The target is the uncharacterized protein AF_1052 from Archaeoglobus fulgidus.

Target sequence: HSYTSVSGNLNEKVETDIEIIFVKVTGDATKVNVYFWVKNTGSTRLDADLVRMSDIFFTSSTTYLHFTGSDTGVTFTIENGDGDEYWERGETLKVAVENIDANQMPQDEYLLTFVLYNGVRANDYFSW

Starting nanobody, numbered sequentially along the chain: QVQLVESGGGLVQPGGSLRLSCAASGRTGGFQNIRYMAWFRQAPGQGLEAVATISWEDDGIYYADSVKGRFTISRDNSKNTLYLQMNSLRAEDTAVYYCAAKGPQEFYRQYWGQGTLVTVSS

Here is the predicted structure of the unmutated complex.
Amino acid sequence: HSYTSVSGNLNEKVETDIEIIFVKVTGDATKVNVYFWVKNTGSTRLDADLVRMSDIFFTSSTTYLHFTGSDTGVTFTIENGDGDEYWERGETLKVAVENIDANQMPQDEYLLTFVLYNGVRANDYFSW
Amino acid sequence: QVQLVESGGGLVQPGGSLRLSCAASGRTGGFQNIRYMAWFRQAPGQGLEAVATISWEDDGIYYADSVKGRFTISRDNSKNTLYLQMNSLRAEDTAVYYCAAKGPQEFYRQYWGQGTLVTVSS
């Protein structure tokens, strides 16, 4: 359960809960791709257009990277939804951050932080 | 430590079926303390796609829209094996299929297999 200080509808934030269930990193000497899957474990259905405005952070001892849905290579997909406009309870959101310049992402252990538009967040770890 | 090994991939014609298996092994010997398991796939030149997931906590099973009605995820805890039954296969199902498992949340442990190739071609 993630709750952060945010500028949002407090009632929605209290009823929102998410969990990163899998993280997978692929890449080579030039490019790194990070994929992660987030399950909506709360009681709130979330507007997909707003979800696409969420923040993604990769943090290590030497590196701090920040991505949003407006960045090239970042995509959001609700993989087990009915194609509607909402990320419903129990559904899984795929987040892809592709084609990261490998020079900007040295091999290390990273904290992945995903922060929804309403400030609710989830964390996980991955190694590259 | 858990090791996941996929098998059952191969060449199949459109409309055919395959059953993928994912055997869990290692020091703990199985699916102990697993919160989620999943099948993923990656077609050549494409990103990784979650095909099906199964949750231990609420027994929820979820499928990607592209495979609903054709694929079935299941598990056999006595054999420490996760399955993906793939029916009515199409050319776009061609990919390397990976098994994954997520352990207890407080340890953030996840495990991935090395993948098994499925080719659907006439």
């Amino acid at each position: 359960h993630s709750y952060t200080s945010v500028s949002g509808n407090l009632n929605e934030k209290v009823e929102t809960d998410i969990e990163i269930i899998f993280v997978k990193v692929t890449g080579d000497a030039t490019k790194v791709n990070v994929y992660f899957w987030v399950k909506n474990t709360g009681s709130t259905r979330l507007d997909a257009d707003l979800v696409r405005m969420s923040d993604i952070f990769f943090t290590s001892s030497t590196t701090y990277l920040h991505f949003t849905g407006s960045d090239t290579g970042v995509t959001f997909t609700i993989e087990n939804g009915d194609g509607d406009e909402y990320w419903e309870r129990g559904e899984t959101l795929k987040v892809a951050v592709e084609n990261i310049d490998a020079n900007q992402m040295p091999q290390d252990e990273y904290l992945l932080t995903f922060v929804l538009y309403n400030g609710v967040r989830a964390n996980d770890y991955f190694s590259w | 430590q858990v090791q996941l090994v996929e098998s059952g991939g191969g060449l199949v014609q459109p409309g055919g079926s395959l059953r993928l298996s994912c055997a869990a092994s290692g020091r703990t010997g199985g699916f102990q303390n697993i919160r989620y398991m999943a099948w993923f796939r990656q077609a050549p030149g494409q990103g990784l796609e979650a095909v099906a997931t199964i949750s231990w906590e609420d027994d929820g099973i979820y499928y990607a829209d592209s495979v609903k009605g054709r694929f079935t995820i299941s598990r056999d805890n006595s054999k420490n094996t996760l399955y993906l039954q793939m029916n009515s296969l199409r050319a776009e199902d061609t990919a390397v299929y990976y098994c994954a498992a997520k352990g207890p949340q407080e340890f953030y442990r996840q495990y991935w297999g090395q993948g098994t190739l499925v080719t659907v071609s006439s």

Nothing here was measured in the laboratory; all structures and effects on binding are computed.

What does tyrosine in place of Gln110, in the binder's CDR3 loop, do?

Prediction: Computed binding is about unchanged, so the starting design remains the incumbent, the best so far. Glutamine rests against target Val23 and hydrogen-bonds to its backbone. Tyrosine gives up that bond but reaches target Ile21 and Phe22 and bonds to Asp124. Losses elsewhere, including binder Arg35's salt bridge to target Glu19, may offset the gain.

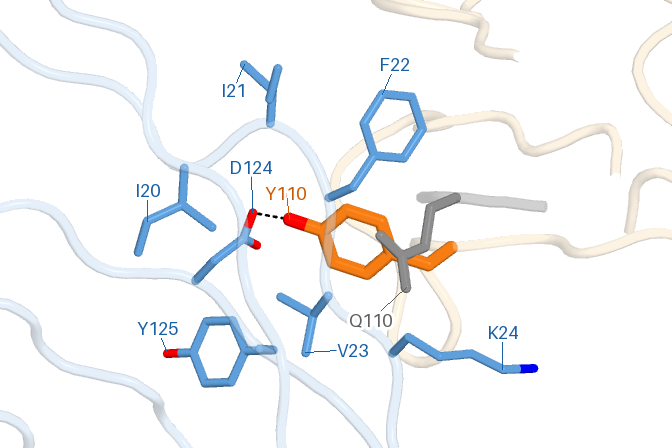
Tyrosine (orange) in place of Gln110 (gray), beside target Ile21, Phe22, Val23 and Asp124 (blue). The close-ups each come from a single predicted structure, whose polar contacts are dashed; the description keeps to bonds found in a majority of the models.

How does a variant fare with aspartate in place of Arg35 in CDR1 and glycine in place of Tyr108 in CDR3?

Prediction: The calculation finds little difference, and neither swap is kept. The salt bridge to target Glu19 becomes a meeting of negative charges, and the ring's packing against target Asp124 and Tyr125 disappears. Binder Lys68 gains a hydrogen bond to target Asn80, but the contacts do not clearly explain the tolerance.

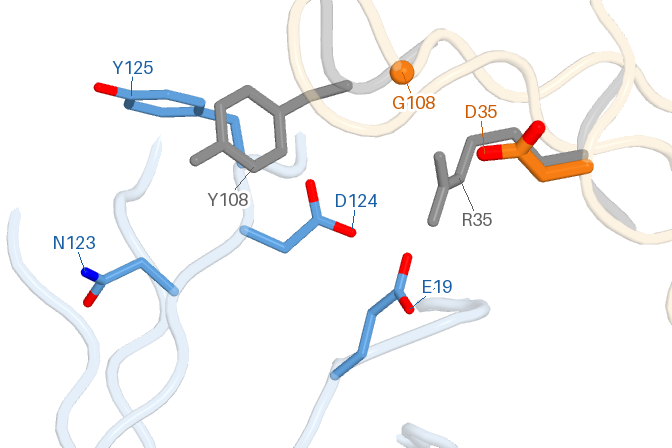
Aspartate in place of Arg35 and glycine in place of Tyr108, with target Glu19, Asp124 and Tyr125.

What about phenylalanine in place of the binder's Gln110?

Prediction: This variant is predicted to bind better and becomes the incumbent. The hydrogen bond to target Val23 goes, but the ring lies along target Ile20 through Val23 and against Asp124. Binder Lys102 and Arg109 gain salt bridges to target Glu19 and Asp124, respectively. Since tyrosine brought no gain, these accompanying changes may matter as much as the ring.

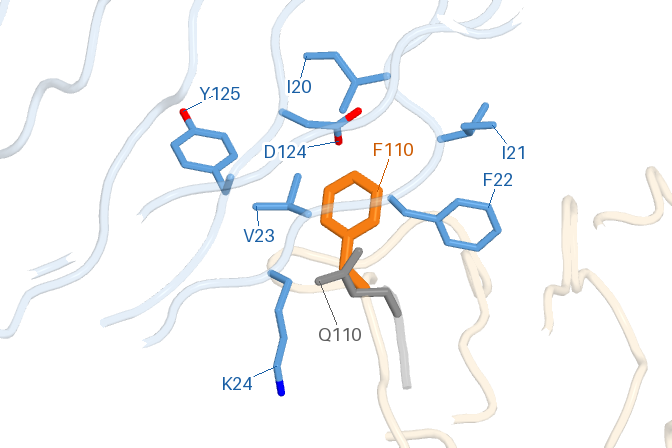
Phenylalanine in place of Gln110, with target Ile20 through Val23 and Asp124.

What follows from glutamine in place of Phe107 in CDR3?

Prediction: The swap is computed to be neutral and is dropped. Phenylalanine touches target Glu109 and Tyr125, while glutamine keeps only Tyr125. Either the ring adds little, or a new salt bridge from binder Asp59 to target Lys39 compensates.

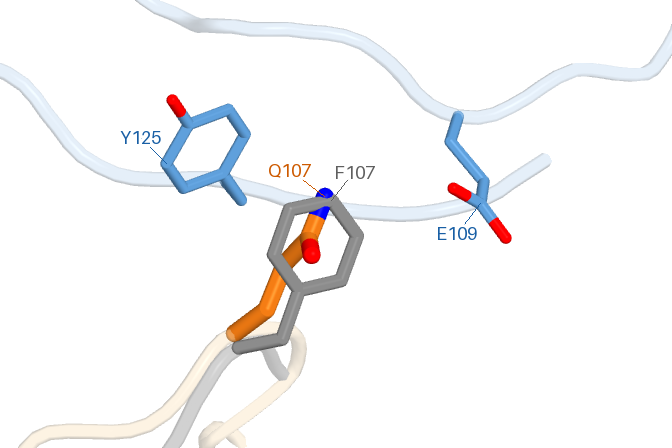
Glutamine in place of Phe107, with target Glu109 and Tyr125.

How does the complex respond to aspartate in place of Tyr36 in CDR1?

Prediction: The calculation disfavors it, and tyrosine stays. Tyrosine hydrogen-bonds to target Glu19 and nestles against Glu19, Ile21, Phe22 and Lys39. Aspartate retains only the Phe22 packing and sets a negative charge near Glu19, which loses its bridge to binder Arg35. Repulsion and lost packing probably both contribute.

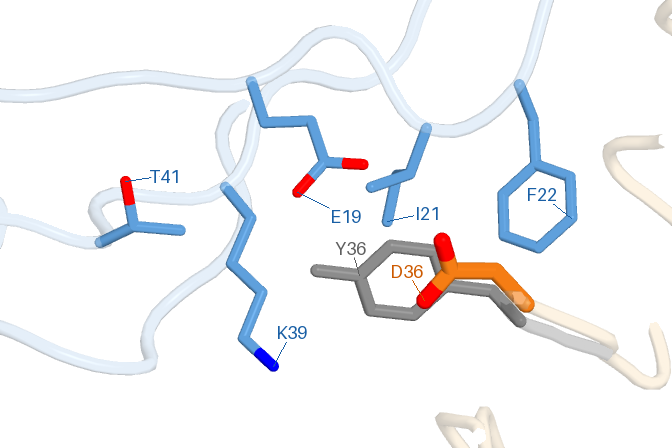
Aspartate in place of Tyr36, with target Glu19, Ile21, Phe22 and Lys39.

And tyrosine in place of Met37, next along CDR1?

Prediction: The variant is predicted to bind worse and is set aside. Both side chains merely graze target Phe22, so direct contacts do not explain this. The bulkier ring may shift its neighbors, since binder Tyr36 parts from target Lys39 and binder Thr53 from target Phe22.

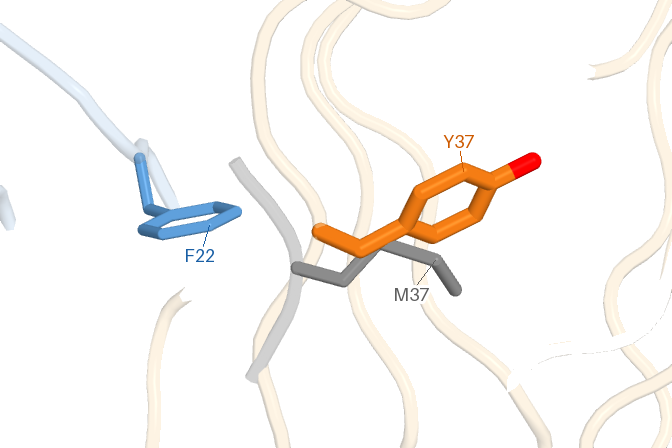
Tyrosine in place of Met37, with target Phe22.

What happens with tryptophan in place of Ala100 in CDR3?

Prediction: The swap is predicted to destabilize the complex greatly, so alanine stays. Its small methyl group sits directly against target Phe22. With tryptophan, the binder cannot be placed reliably on the target, which suggests there is no room for so large a side chain.

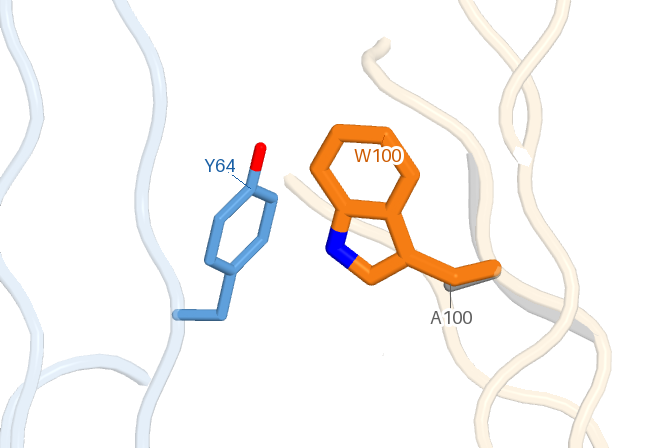
Tryptophan in place of Ala100, with target Tyr64 and the old binder laid onto the new pose.

What does tyrosine in place of Gly60 in CDR2 do?

Prediction: It is favored by the calculation and carried forward. Glycine makes no lasting contact, whereas tyrosine leans on target Lys39 and hydrogen-bonds to the backbone of Gly90. Binder Tyr63 and Asp65 also gain hydrogen bonds to target Asn80. A ring suits lysine's hydrocarbon stem and plausibly secures this part of the interface.

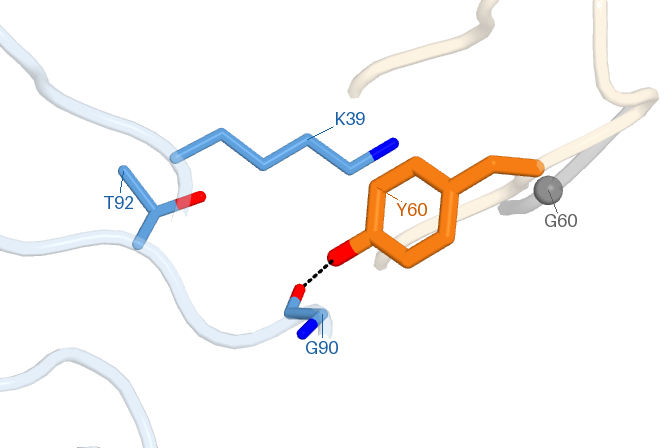
Tyrosine in place of Gly60, with target Lys39, Gly90 and Thr92.

What comes of arginine in place of Pro104 together with serine in place of Phe110, both in CDR3?

Prediction: The pair is predicted to stabilize the complex, and both swaps join the incumbent. Neither proline nor arginine steadily touches the target. Serine covers less than phenylalanine but restores the hydrogen bond to target Val23's backbone. Binder Arg109 leaves target Asp124 for a salt bridge with target Glu109 and a hydrogen bond to Ser127. The loop may settle better, though neither swap can be credited alone.

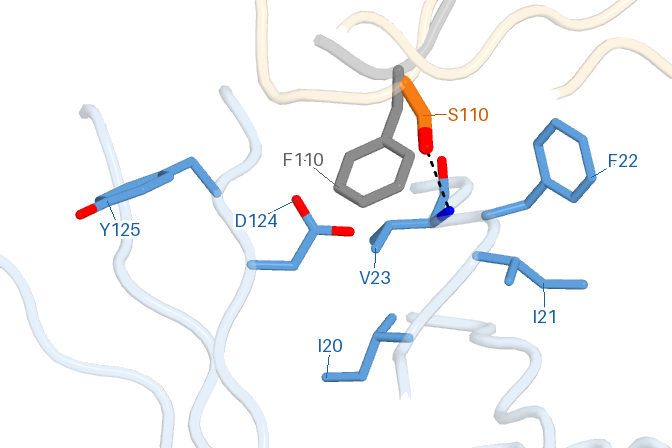
Serine in place of Phe110, with target Phe22, Val23 and Asp124.

How does leucine in place of the binder's Met37 fare?

Prediction: Modelled binding hardly moves, and methionine stays. Each only brushes target Phe22. Being aliphatic and close to methionine in size, leucine may fit where tyrosine does not.

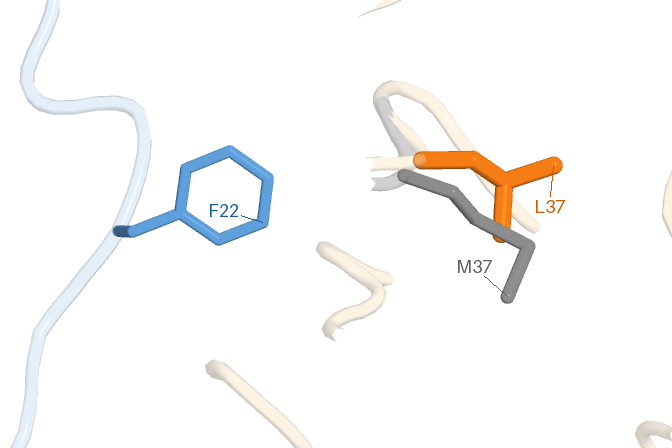
Leucine in place of Met37, with target Phe22.

What if the binder carries aspartate in place of Arg35 and lysine in place of Arg109?

Prediction: The combination is computed to be unfavorable and is dropped. Lysine preserves the links to target Glu109 and Ser127, while aspartate again puts a like charge beside target Glu19. Repulsion is a plausible cause, but the swaps are not separated, and the earlier pair containing this aspartate was neutral.

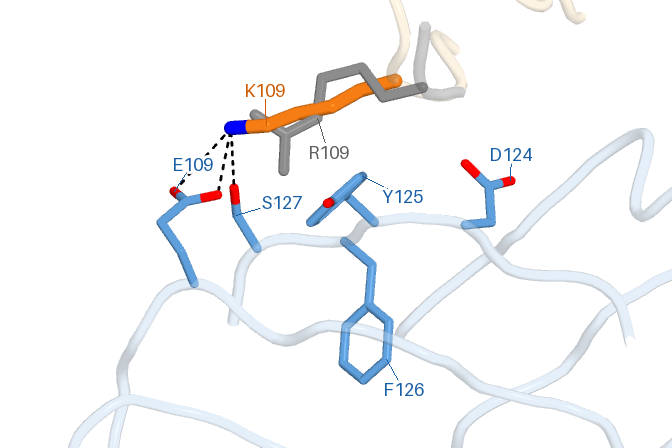
Lysine in place of binder Arg109, with target Glu109 and Ser127.

What about asparagine in place of the binder's Arg35?

Prediction: The variant is predicted to bind about equally, so the incumbent stands. A hydrogen bond to target Glu19 replaces the salt bridge, and binder Asp58 pairs with target Lys39. A positive charge at position 35 appears dispensable.

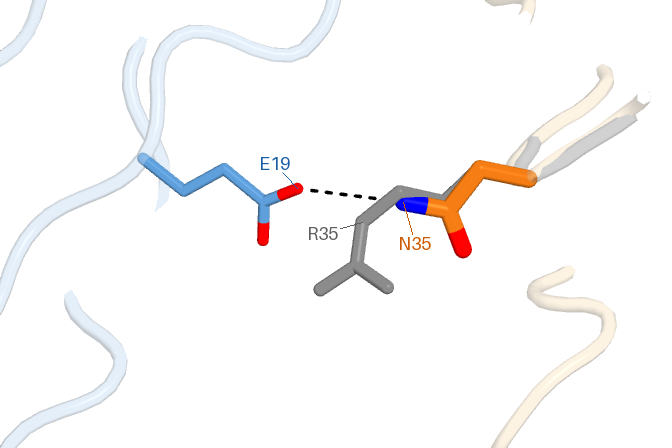
Asparagine in place of Arg35, with target Glu19.

And asparagine in place of the binder's Tyr36?

Prediction: The calculation strongly disfavors this swap, and it is discarded. Asparagine still hydrogen-bonds to target Glu19 but loses the ring's packing against Glu19, Ile21 and Phe22. Binder Lys102 also loses its bond to target Ile20's backbone. The hydrogen bond to Glu19 seems insufficient without the packing.

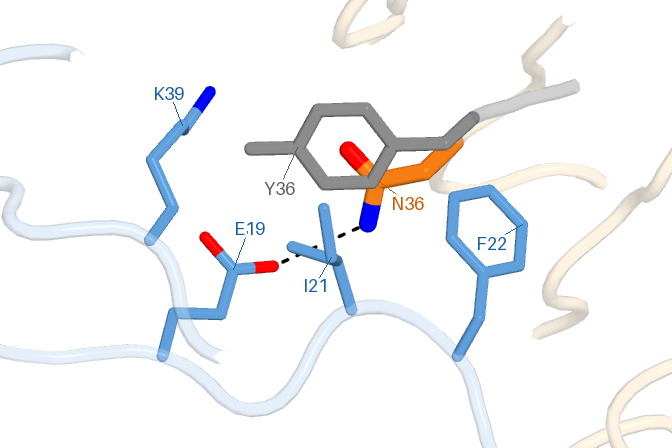
Asparagine in place of Tyr36, with target Glu19, Ile21 and Phe22.

What is the effect of tyrosine in place of Ala101 in CDR3?

Prediction: It is predicted to destabilize the complex, and alanine stays. Either residue scarcely reaches target Phe22, so the cost is probably indirect. Added bulk may distort the loop, as binder Lys102 loses its bond to target Ile20 and binder Tyr108 leaves target Asp124.

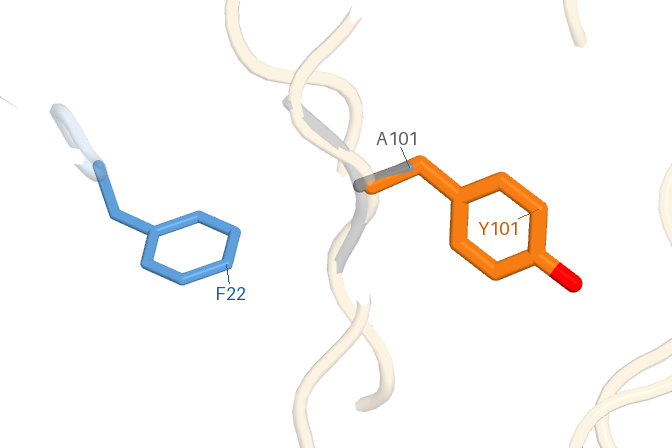
Tyrosine in place of Ala101, with target Phe22.

How does histidine in place of the binder's Tyr36 compare?

Prediction: It is computed to be about equivalent, and tyrosine is retained. Histidine reproduces both the hydrogen bond to target Glu19 and the packing against Glu19, Ile21 and Phe22. Set beside aspartate and asparagine, it suggests that this position needs a flat ring with a polar group.

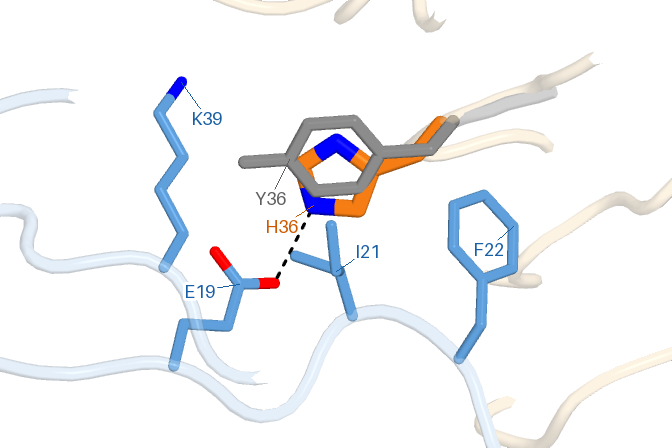
Histidine in place of Tyr36, with target Glu19, Ile21 and Phe22.

What does glycine in place of the binder's Tyr108 do on its own?

Prediction: The variant is predicted to bind slightly better and becomes the incumbent. Tyrosine bonds to target Asn123's backbone and lies against Asp124 and Tyr125, which glycine only skims. The contacts do not explain the small gain, though glycine might relieve strain in the loop.

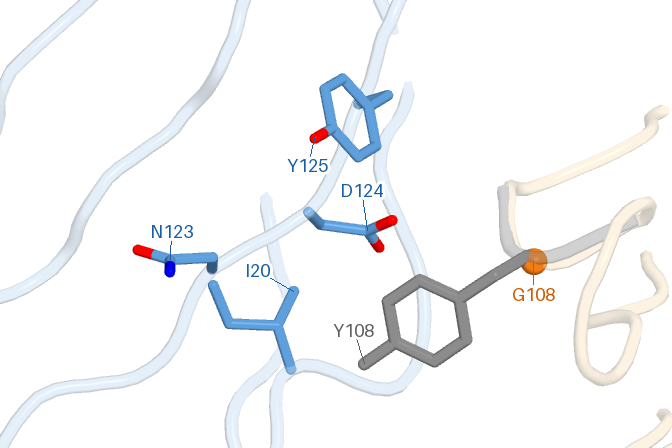
Glycine in place of Tyr108, with target Asn123, Asp124 and Tyr125.

What happens with glutamine in place of Tyr60 in CDR2?

Prediction: The swap is computed to be unfavorable and is not kept. In the incumbent, tyrosine rests on target Lys39 and hydrogen-bonds to Thr92. Glutamine hardly reaches Lys39, and neighboring contacts with target Glu79 and Asn80 are lost, consistent with the ring steadying this region.

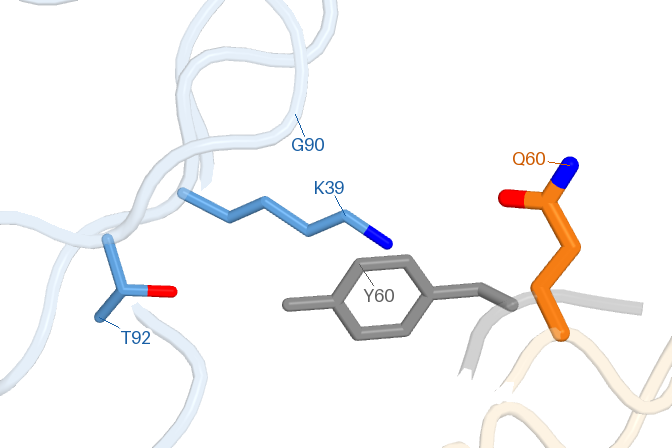
Glutamine in place of Tyr60, with target Lys39, Gly90 and Thr92.

How does the binder fare with asparagine in place of Tyr36 and lysine in place of Tyr60?

Prediction: It is predicted to bind far worse, so both tyrosines stay. Asparagine only grazes target Glu19 and Phe22, and lysine loses the hold on target Lys39 and Thr92, perhaps through charge repulsion. Asparagine alone was already strongly disfavored, so lysine's share is uncertain.

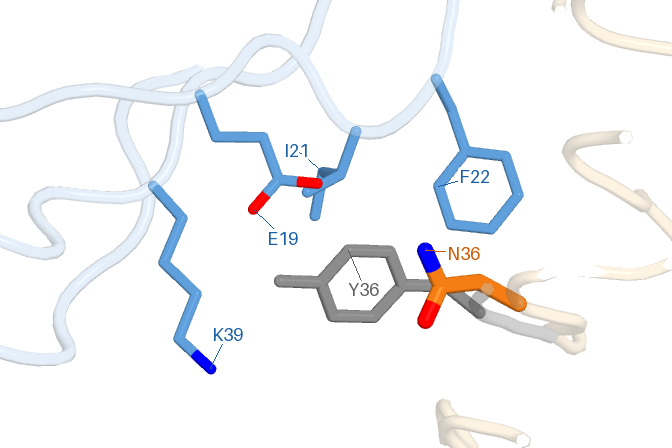
Asparagine in place of Tyr36, with target Glu19, Ile21, Phe22 and Lys39.

What results from threonine in place of Tyr62 in CDR2 and histidine in place of Lys102 in CDR3?

Prediction: The calculation shows no clear preference, and the incumbent stands. Threonine keeps contact with target Asn80 but not Glu79. Histidine stays against target Ile21, loses Phe22 and the bond to Ile20's backbone, and trades the Asp124 salt bridge for a hydrogen bond and packing. A new backbone hydrogen bond between binder Ala50 and target Glu79 may help compensate.

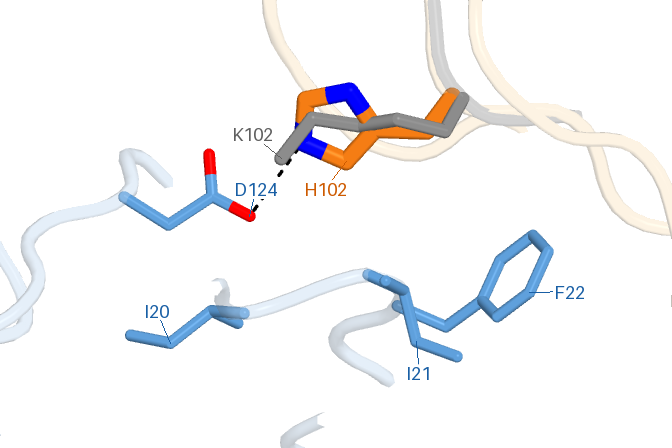
Histidine in place of Lys102, with target Ile20, Ile21, Phe22 and Asp124.

The best design overall has tyrosine in place of Gly60, arginine in place of Pro104, glycine in place of Tyr108 and serine in place of Gln110. It is predicted to bind far better than the starting nanobody, and its interface is modelled with confidence.

Final sequence: QVQLVESGGGLVQPGGSLRLSCAASGRTGGFQNIRYMAWFRQAPGQGLEAVATISWEDDYIYYADSVKGRFTISRDNSKNTLYLQMNSLRAEDTAVYYCAAKGRQEFGRSYWGQGTLVTVSS

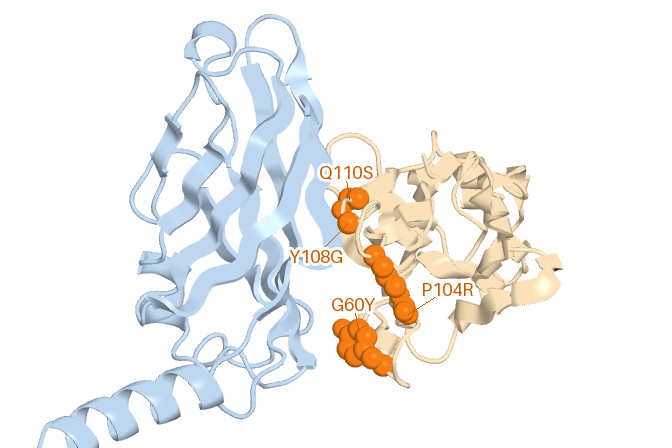
The final complex, with the target pale blue, the binder pale orange and side chains that differ from the start as orange spheres.

The predictions favor a binder that fits closely around the target strand running from Glu19 to Lys24, especially Phe22. Binder position 36 calls for a hydrogen-bonding ring, tyrosine or histidine, and position 100 appears to need something small, such as alanine. Binder Ala38, Phe40, Leu48, Thr53 and Trp112 complete the modelled packing around this strand and target Trp37, although none was varied.

In CDR2, the calculation favors tyrosine at 60, against target Lys39 and Thr92. In CDR3, it favors serine at 110, bonded to target Val23's backbone, in combination with arginine at 104, and it slightly prefers glycine at 108. Binder Arg35, Lys102 and Arg109 meet the target's acidic Glu19, Asp124 and Glu109, respectively, though a hydrogen-bond donor appears sufficient at 35 and perhaps at 102.

The predictions argue against removing the rings at binder positions 36 and 60, against bulky aromatics at 37, 101 and above all 100, and, less firmly, against a negative charge beside target Glu19.